# Substitutions in a nanobody modelled against an ArnR1-like winged helix-turn-helix protein

The target was an ArnR1-like winged helix-turn-helix domain-containing protein from Sulfolobaceae.

Target sequence: MRISFNKRKRTEYQIMFQILDALSKGPLPKTKLMYKADLTYVVSEKYLPYLQNIGAIKKDKELYYITEKGYEIRNLLETYIRKAEEIKKVLEELKRTIKMKSGDEGVKIKKENKVIKSDR

Starting nanobody, numbered sequentially along the chain: QVQLQESGGGLVQAGGSLRLSCAASGRIVSIPWMGWFRKAPGKEREFVAAISLDDGEIYYADSVKGRFAFSRDNAKNTVYLQMNSLKPEDTAVYYCVAAVTERVSSSRPVTNFYWGQGTQVTVSS

In silico complex, binder last:
């Protein structure tokens, strides 16, 4: 299994949320929007047209603004991101709890949880 | 519940002026921005003017720059749109719009998008 656990890269949902959250505070020129949502040029060229196409944002010349649909999407994304973080914290606490030894014995279970492979 | 109430619409001759106002009421934590949109018959709603809370700047659609003046009274949760040099193509229903942060339950506050009921502006040639 080739999942990297130590990479900190924004998901598509996090990028979309940051764009919509920036515009939830008012319309912005493209340059200010890119700064506030931490967008590179490449990322902006991918996500701004996409959000326009689904009707989440609109552009009037160089001014971007959020739509009612965009606010609905922003709120759902915020909820999703928050719940995903809560689940992650529970998993971290579970891993920490499994690592702790019981009572005053010095014996510890140091082996990480094995990966459950598909089998019968 | 949050509600927006517009007033000030009416019939005016081309070249005339109107002043719209909109007051926000209800259980409000904050209002990140307020603005105005309009809908003409056979057209989609279009942006007119708004204030960005982030930098305090007021933004206008190109079609109204220099003719319309937006302002906000934060103490009264009220916005105004002074419309000068009105043209027949400004004829539309004008909607106050706001992003409002509110606390609905024990969850964290959320920001929702609210529309007023609209006020008719008619500019005769």
């Amino acid at each position: 299994m080739r999942i990297s656990f130590n990479k900190r890269k924004r998901t598509e949902y996090q990028i979309m949320f940051q764009i919509l959250d920036a515009l939830s505070k008012g319309p912005l020129p493209k340059t200010k929007l890119m700064y506030k949502a931490d967008l590179t040029y490449v990322v902006s060229e991918k996500y701004l047209p996409y959000l326009q196409n689904i009707g989440a944002i609109k552009k009037d010349k160089e001014l971007y603004y959020i739509t009612e649909k965009g606010y609905e999407i922003r709120n759902l994304l915020e909820t999703y991101i928050r719940k995903a973080e809560e689940i992650k914290k529970v998993l971290e606490e579970l891993k920490r709890t499994i690592k702790m030894k019981s009572g005053d014995e010095g014996v510890k279970i140091k082996k990480e949880n094995k990966v459950i492979k598909s089998d019968r | 519940q949050v509600q927006l109430q517009e007033s000030g619409g009416g019939l005016v001759q081309a070249g005339g002026s109107l002043r719209l106002s909109c007051a926000a009421s209800g259980r409000i934590v904050s209002i990140p921005w307020m603005g105005w949109f309009r809908k003409a018959p056979g057209k989609e709603r279009e942006f007119v003017a708004a204030i960005s809370l982030d930098d305090g700047e007021i933004y206008y659609a190109d079609s109204v720059k220099g003719r319309f003046a937006f302002s906000r009274d934060n103490a009264k949760n009220t916005v105004y749109l002074q419309m000068n040099s009105l043209k027949p193509e400004d004829t539309a229903v004008y909607y106050c719009v706001a992003a409002v942060t509110e606390r609905v339950s024990s969850s964290r506050p959320v920001t929702n998008f609210y529309w007023g009921q609209g006020t008719q502006v008619t500019v005769s040639s």

All structures and binding outcomes are computed predictions, unsupported by affinity measurements.

## Proline in place of Arg108

With proline in place of Arg108 in CDR3, the variant ranked level with the parent, here the starting nanobody, and was not kept. The arginine had formed a salt bridge with target Glu78 while lying near the like-charged Arg82. Proline made no steady contact, so attraction and repulsion may have been lost together.

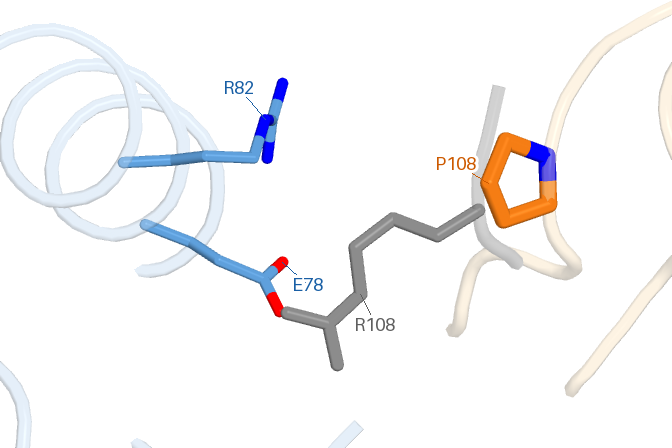
Proline in place of Arg108 near target Glu78 and Arg82, with the old side chain gray, the new one orange and target residues blue. Dashes in these pictures mark polar contacts in a single prediction; the discussion ignores those that don't recur across predictions.

## Lysine in place of Asn112

Lysine in place of Asn112 in CDR3 left predicted affinity essentially unchanged, and the parent stayed. A hydrogen bond to target Asn75 gave way to marginal contact with Glu68, without a salt bridge. Elsewhere, binder Ser52 gained a hydrogen bond, while Trp33 lost one and Glu44 lost its salt bridge.

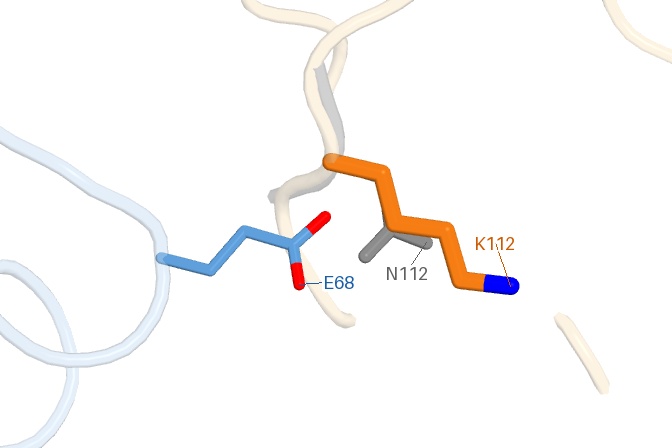
Lysine in place of Asn112 near target Glu68, with the old binder superposed on the new pose.

## Phenylalanine in place of Ala99

The variant with phenylalanine in place of Ala99 underperformed in silico and was discarded. This CDR3 alanine had rested against Tyr71 on a target helix. The variant could not be placed reliably, so crowding by the larger ring was only a plausible explanation.

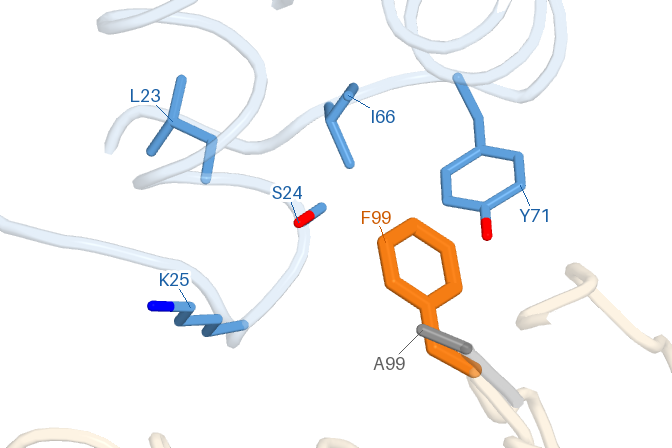
Phenylalanine in place of Ala99, with target Ser24, Lys25, Ile66 and Tyr71.

## Arginine in place of Pro32 and glycine in place of Ala50

Arginine in place of Pro32 (CDR1), with glycine in place of Ala50 (CDR2), gave a poorer predicted binder that was dropped. The original residues had lain against target Lys25 and Pro27, respectively. The new binding geometry was uncertain; either a positive charge beside the lysine or the missing methyl group could have contributed.

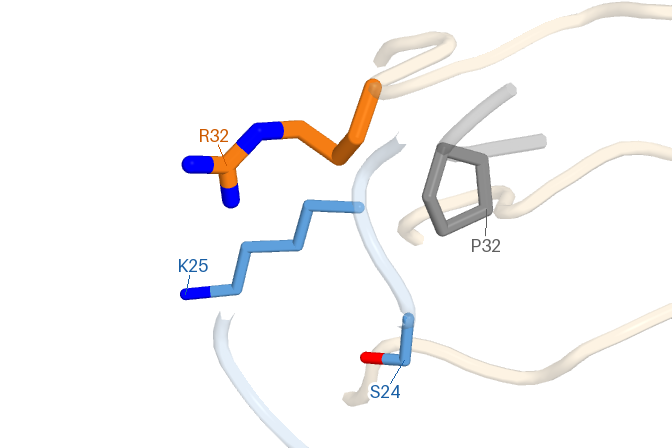
Arginine in place of Pro32, with target Ser24 and Lys25.

## Glutamate in place of Arg108

Glutamate in place of Arg108 ranked about the same as the parent, which was retained. The salt bridge to target Glu78 disappeared, and the reversed charge found no lasting partner, even in Arg82. Charge here seemed to matter little.

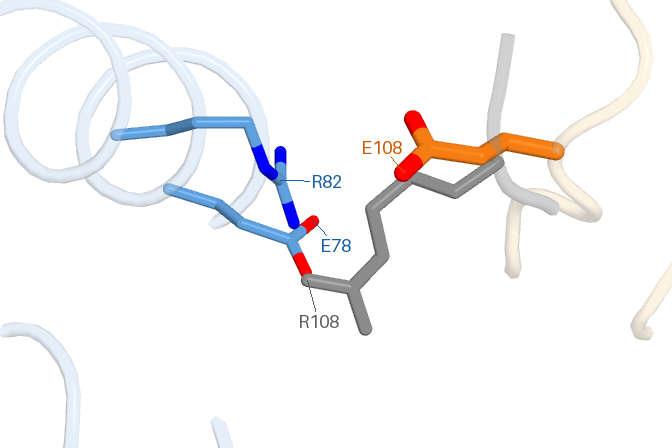
Glutamate in place of Arg108, with target Glu78 and Arg82.

## Tyrosines in place of Asp54 and Asn112

With tyrosines in place of Asp54 (CDR2) and Asn112, predicted affinity was similar and the parent stood. Binder Tyr54 traded a salt bridge with target Lys36 for a hydrogen bond to the Ala22 backbone and packing against Ala22, Lys25, Leu28 and Lys36. Binder Tyr112 only grazed its predecessor's hydrogen-bond partner, Asn75. Gains and losses may have cancelled.

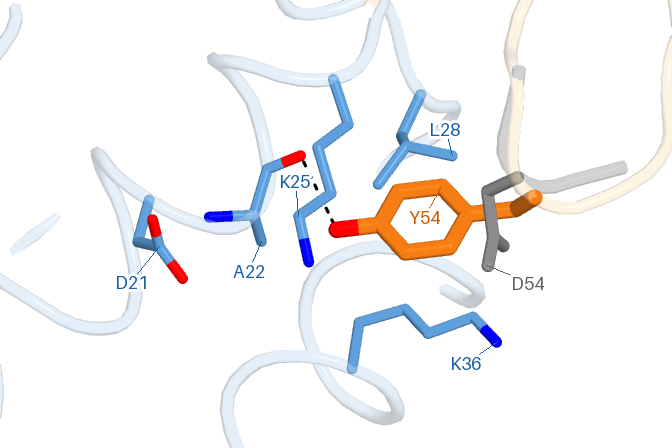
Tyrosine in place of Asp54, with target Ala22, Lys25, Leu28 and Lys36.

## Arginine in place of Ser52 and serine in place of Thr111

The variant carrying arginine in place of Ser52 (CDR2) and serine in place of Thr111 (CDR3) outperformed the parent in silico and replaced it. Binder Ser52 had merely brushed target residues 25–28, where a helix runs into a loop. Arginine lay along Lys25, Gly26, Leu28 and Lys36 and hydrogen-bonded to the Ala22 and Gly26 backbones. Its reach and its ability to donate to backbone carbonyls probably outweighed the nearby charge of Lys36.

Binder Ser111 kept the backbone hydrogen bond to target Asn75 and added contact with Tyr71. This variant alone could not apportion the gain.

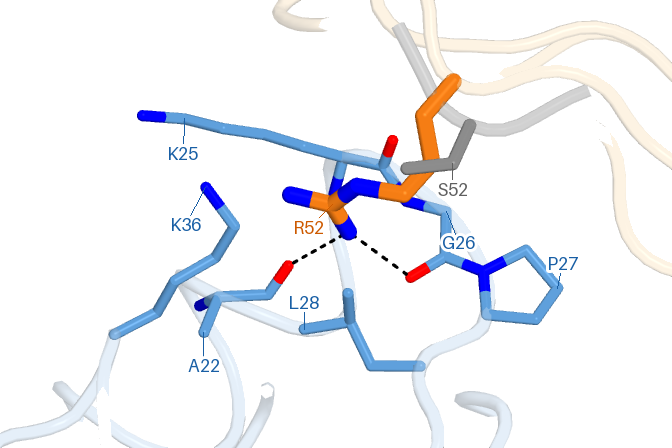
Arginine in place of Ser52, with target Ala22, Lys25, Gly26, Leu28 and Lys36.

## Asparagine in place of Arg52 and valine in place of Phe113

Asparagine in place of Arg52, with valine in place of Phe113 (CDR3), ranked worse and was rejected. The shorter asparagine exchanged the arginine's packing and hydrogen bonds for a bond to the target Lys25 backbone. Valine still met target Glu68 and Tyr71, but binder Ser111 lost contact with that tyrosine. Either substitution could have been costly.

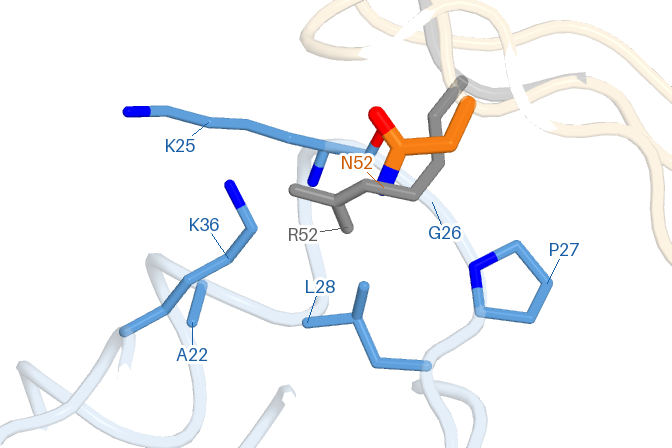
Asparagine in place of Arg52, with target Ala22, Lys25, Gly26 and Lys36.

## Glutamate in place of Arg52 and methionine in place of Phe113

With glutamate in place of Arg52 and methionine in place of Phe113, predicted affinity was lower, so the parent remained. Glutamate formed a salt bridge with target Lys36 but lost the packing and, as a carboxylate, could not donate to backbone carbonyls. Methionine added target Ile66 and Thr67 to the contacts with Glu68 and Tyr71, while binder Phe47 lost Pro27. The new charge pairing apparently did not repay the losses.

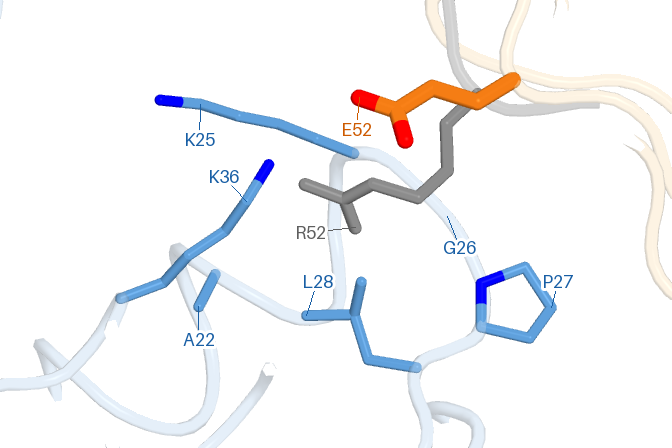
Glutamate in place of Arg52, with target Ala22, Gly26, Leu28 and Lys36.

## Threonine in place of Ile28 and proline in place of Ala99

Threonine in place of Ile28 (CDR1), with proline in place of Ala99, produced a far better predicted binder, which became the parent. Neither residue at binder position 28 touched the target steadily, and proline met target Tyr71 as alanine had. Binder Asp62 gained a backbone hydrogen bond to target Asp60, and Arg108 lost contact with target Arg82. These shifts hardly explained so large a gain, and neither substitution was tested alone.

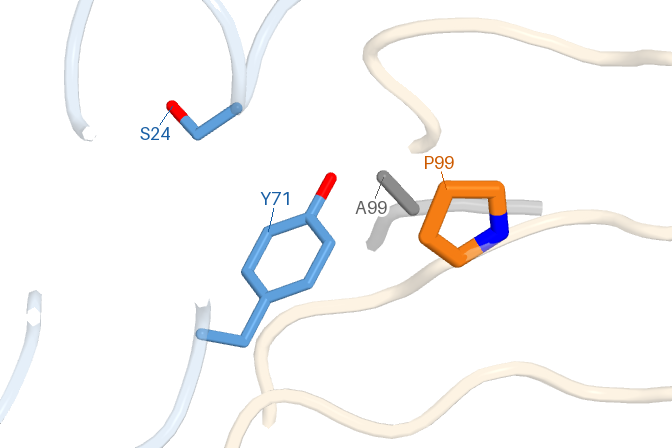
Proline in place of Ala99, with target Ser24 and Tyr71.

## Phenylalanine in place of Tyr59 and alanine in place of Ser111

Phenylalanine in place of Tyr59 (CDR2), with alanine in place of Ser111, underperformed in silico and was set aside. Each removed a hydroxyl group. The ring still covered target Pro27, Pro29 and Leu63, and alanine still met Tyr71, with a backbone hydrogen bond to Asn75. Binder Arg52 lost its bond to target Ala22, but the local contacts offered no clear explanation.

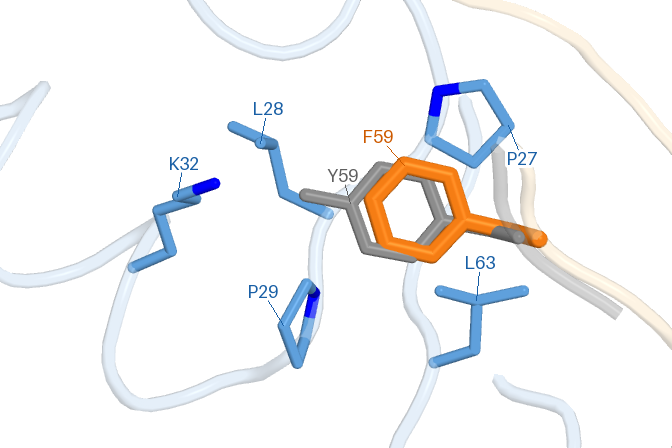
Phenylalanine in place of Tyr59, with target Pro27, Pro29, Lys32 and Leu63.

## Leucine in place of Ser111 and valine in place of Phe113

The variant with leucine in place of Ser111 and valine in place of Phe113 ranked worse and was not pursued. Leucine kept contact with target Tyr71 and bonded to Asn75 through its backbone. Phenylalanine had spanned target Thr67, Glu68 and Tyr71, whereas valine reached only Tyr71. The reduced coverage was a possible cause, though the leucine may have shared responsibility.

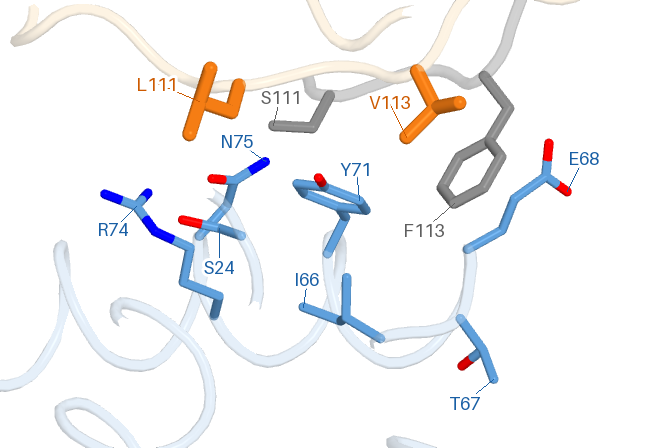
Leucine in place of Ser111 and valine in place of Phe113, with target Thr67, Glu68, Tyr71 and Asn75.

## Proline in place of Arg52 and isoleucine in place of Phe113

Proline in place of Arg52, with isoleucine in place of Phe113, gave a much poorer predicted binder, and the parent was kept. No dependable model of the complex emerged. Proline could not have supplied the arginine's hydrogen bonds to target Ala22 and Gly26, and isoleucine may have covered less of Thr67, Glu68 and Tyr71.

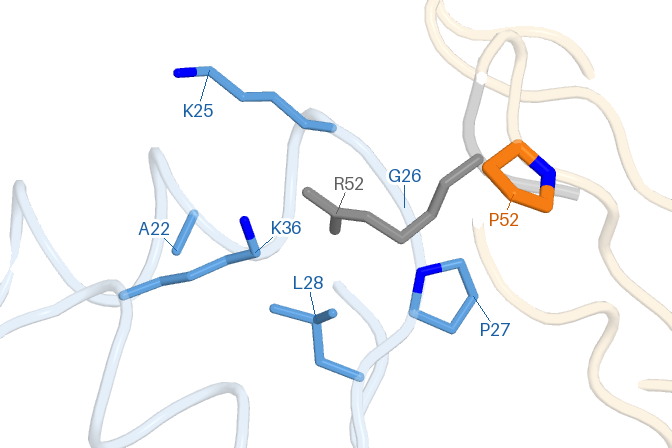
Proline in place of Arg52, with target Ala22, Lys25, Gly26, Pro27 and Leu28.

## Serine in place of Arg52

With serine in place of Arg52, predicted affinity was far lower, and the arginine was retained. Serine bonded to the target Lys25 backbone but lost the bonds to Ala22 and Gly26 and the packing along residues 25–28. Binder Trp33 also lost its hydrogen bond to target Tyr71. This single substitution isolated the arginine's importance, which probably arose from combining packing with backbone recognition.

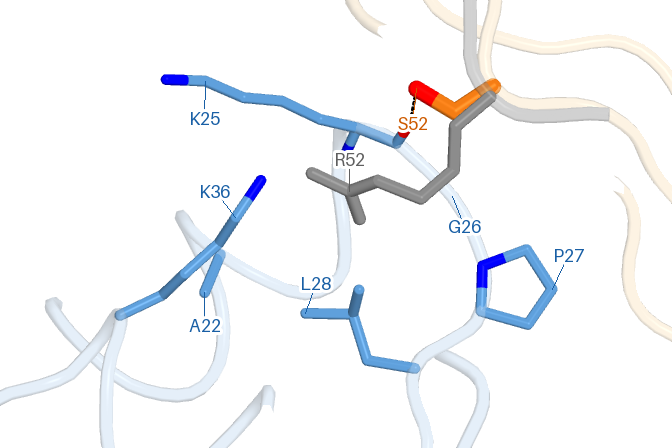
Serine in place of Arg52, with target Ala22, Lys25, Gly26, Pro27 and Leu28.

## Proline in place of Arg108

Proline in place of Arg108 outperformed the current parent in silico and was carried forward. The arginine by now only skimmed target Leu76, and proline had no stable contact. Binder Phe113 gained a backbone hydrogen bond to target Glu68, while Arg103 approached the like-charged target Arg74. The benefit was probably indirect, through CDR3 conformation, and dependent on context, since the same substitution had been neutral in the starting nanobody.

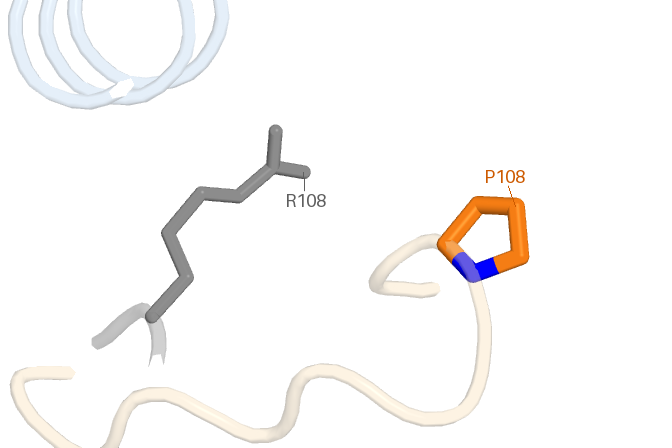
Proline in place of Arg108, with the old binder superposed on the new pose and no target residue near enough to draw.

## Glycines in place of Pro32 and Ala50

The variant with glycines in place of Pro32 and Ala50 ranked far worse and was discarded. Packing against target Lys25 dwindled at binder position 32, and contact with Pro27 vanished at position 50. Binder Trp33 picked up Pro27 but lost its hydrogen bond to the Ser24 backbone, and Asn112 lost a backbone bond to target Glu68. Lost surface and added flexibility were plausible causes, with neither glycine tested separately.

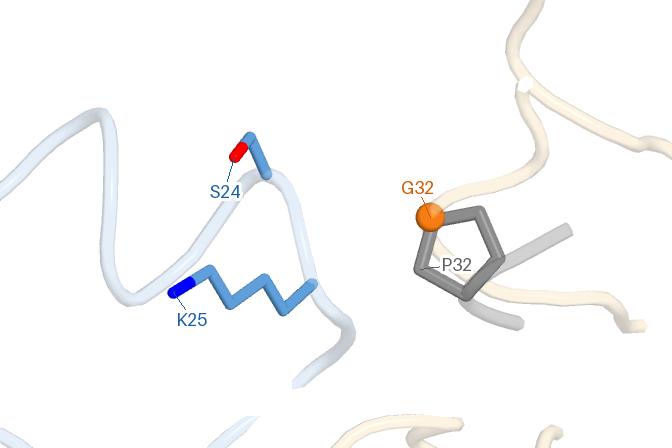
Glycine in place of Pro32, with target Ser24 and Lys25.

## Threonine in place of Pro32 and alanine in place of Pro99

Threonine in place of Pro32, with alanine in place of Pro99, gave a comparable predicted binder that did not displace the parent. Threonine exchanged packing on target Lys25 for a hydrogen bond to the Ser24 backbone, and alanine made only faint contact with Tyr71. Binder Thr101 gained bonds to target Ser24, perhaps offsetting those that Ser111 and Asn112 lost to Glu68. Neither proline appeared indispensable in this combination.

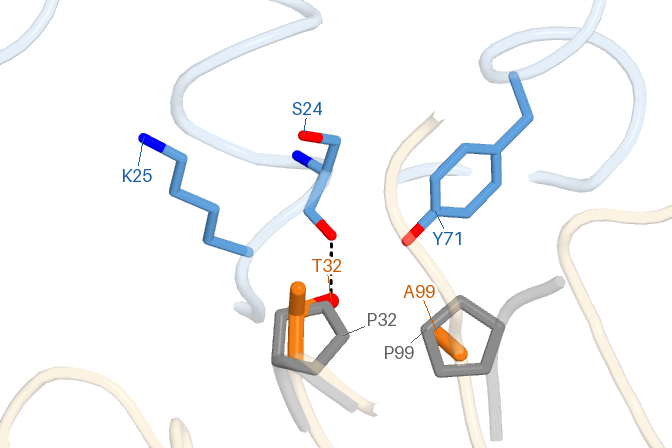
Threonine in place of Pro32 and alanine in place of Pro99, with target Ser24, Lys25 and Tyr71.

## Serine in place of Arg52

Serine in place of Arg52, now alongside Pro108, underperformed heavily in silico and was rejected. The arginine had bonded to the backbones of target Ala22, Lys25 and Gly26 and lain along residues 25–28. Serine kept only the Lys25 bond and contact with Gly26. Binder Trp33, Asp62 and Ser111 also lost hydrogen bonds, and new salt bridges from Asp54 and Asp55 to target Lys36 and Lys32 evidently did not compensate.

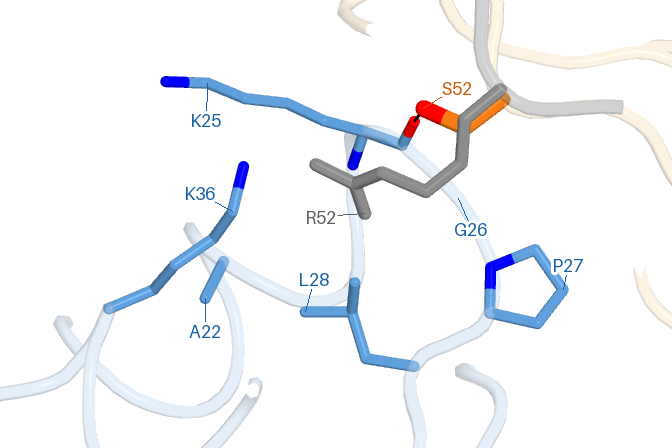
Serine in place of Arg52, with target Ala22, Lys25, Gly26, Pro27 and Leu28.

## Final design and the target's preferences

The best design carried Thr28, Arg52, Pro99, Pro108 and Ser111. It ranked far better than the starting nanobody, and its interface was predicted with confidence.

Final sequence: QVQLQESGGGLVQAGGSLRLSCAASGRTVSIPWMGWFRKAPGKEREFVAAIRLDDGEIYYADSVKGRFAFSRDNAKNTVYLQMNSLKPEDTAVYYCVAPVTERVSSSPPVSNFYWGQGTQVTVSS

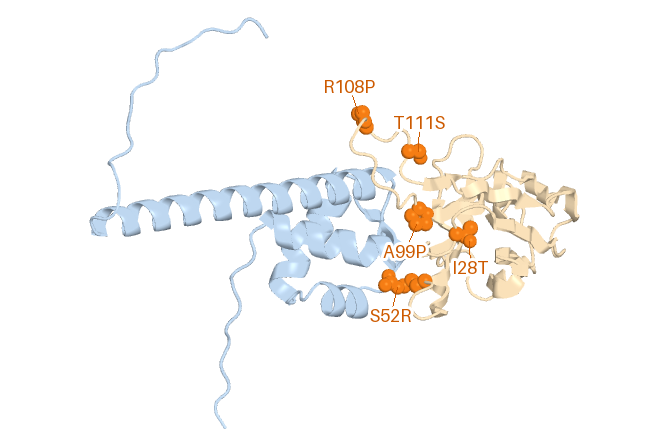
The final complex, with the target pale blue, the binder pale orange and side chains that differ from the start as orange spheres.

The predictions most clearly favored arginine at binder position 52, long enough to lie along target residues 25–28 while donating hydrogen bonds to the backbone. Serine there was costly, and variants containing asparagine, glutamate or proline also ranked worse. Beside it, binder Trp33 bonded to target Ser24 and Tyr71. Binder Phe37, Phe47, Ala50 and Tyr59 covered the hydrophobic surface of target Pro27, Pro29, Leu63 and Tyr65, flanked by the salt bridge from Glu44 to target Lys58.

On the target helix bearing Glu68 and Tyr71, the predictions favored a compact proline or alanine at binder position 99, serine at 111 and phenylalanine at 113, although the evidence for the last two came from paired substitutions. Binder residues 111–113 and Trp115 all hydrogen-bonded to target Glu68. Proline at 108 helped in the later parent without a steady contact of its own.

The predictions argued against phenylalanine at 99, against glycine at 50 combined with arginine or glycine at 32, and against removing the hydroxyls at 59 and 111 together. Overall, they favored close packing and backbone hydrogen bonds over added salt bridges to the target's lysines.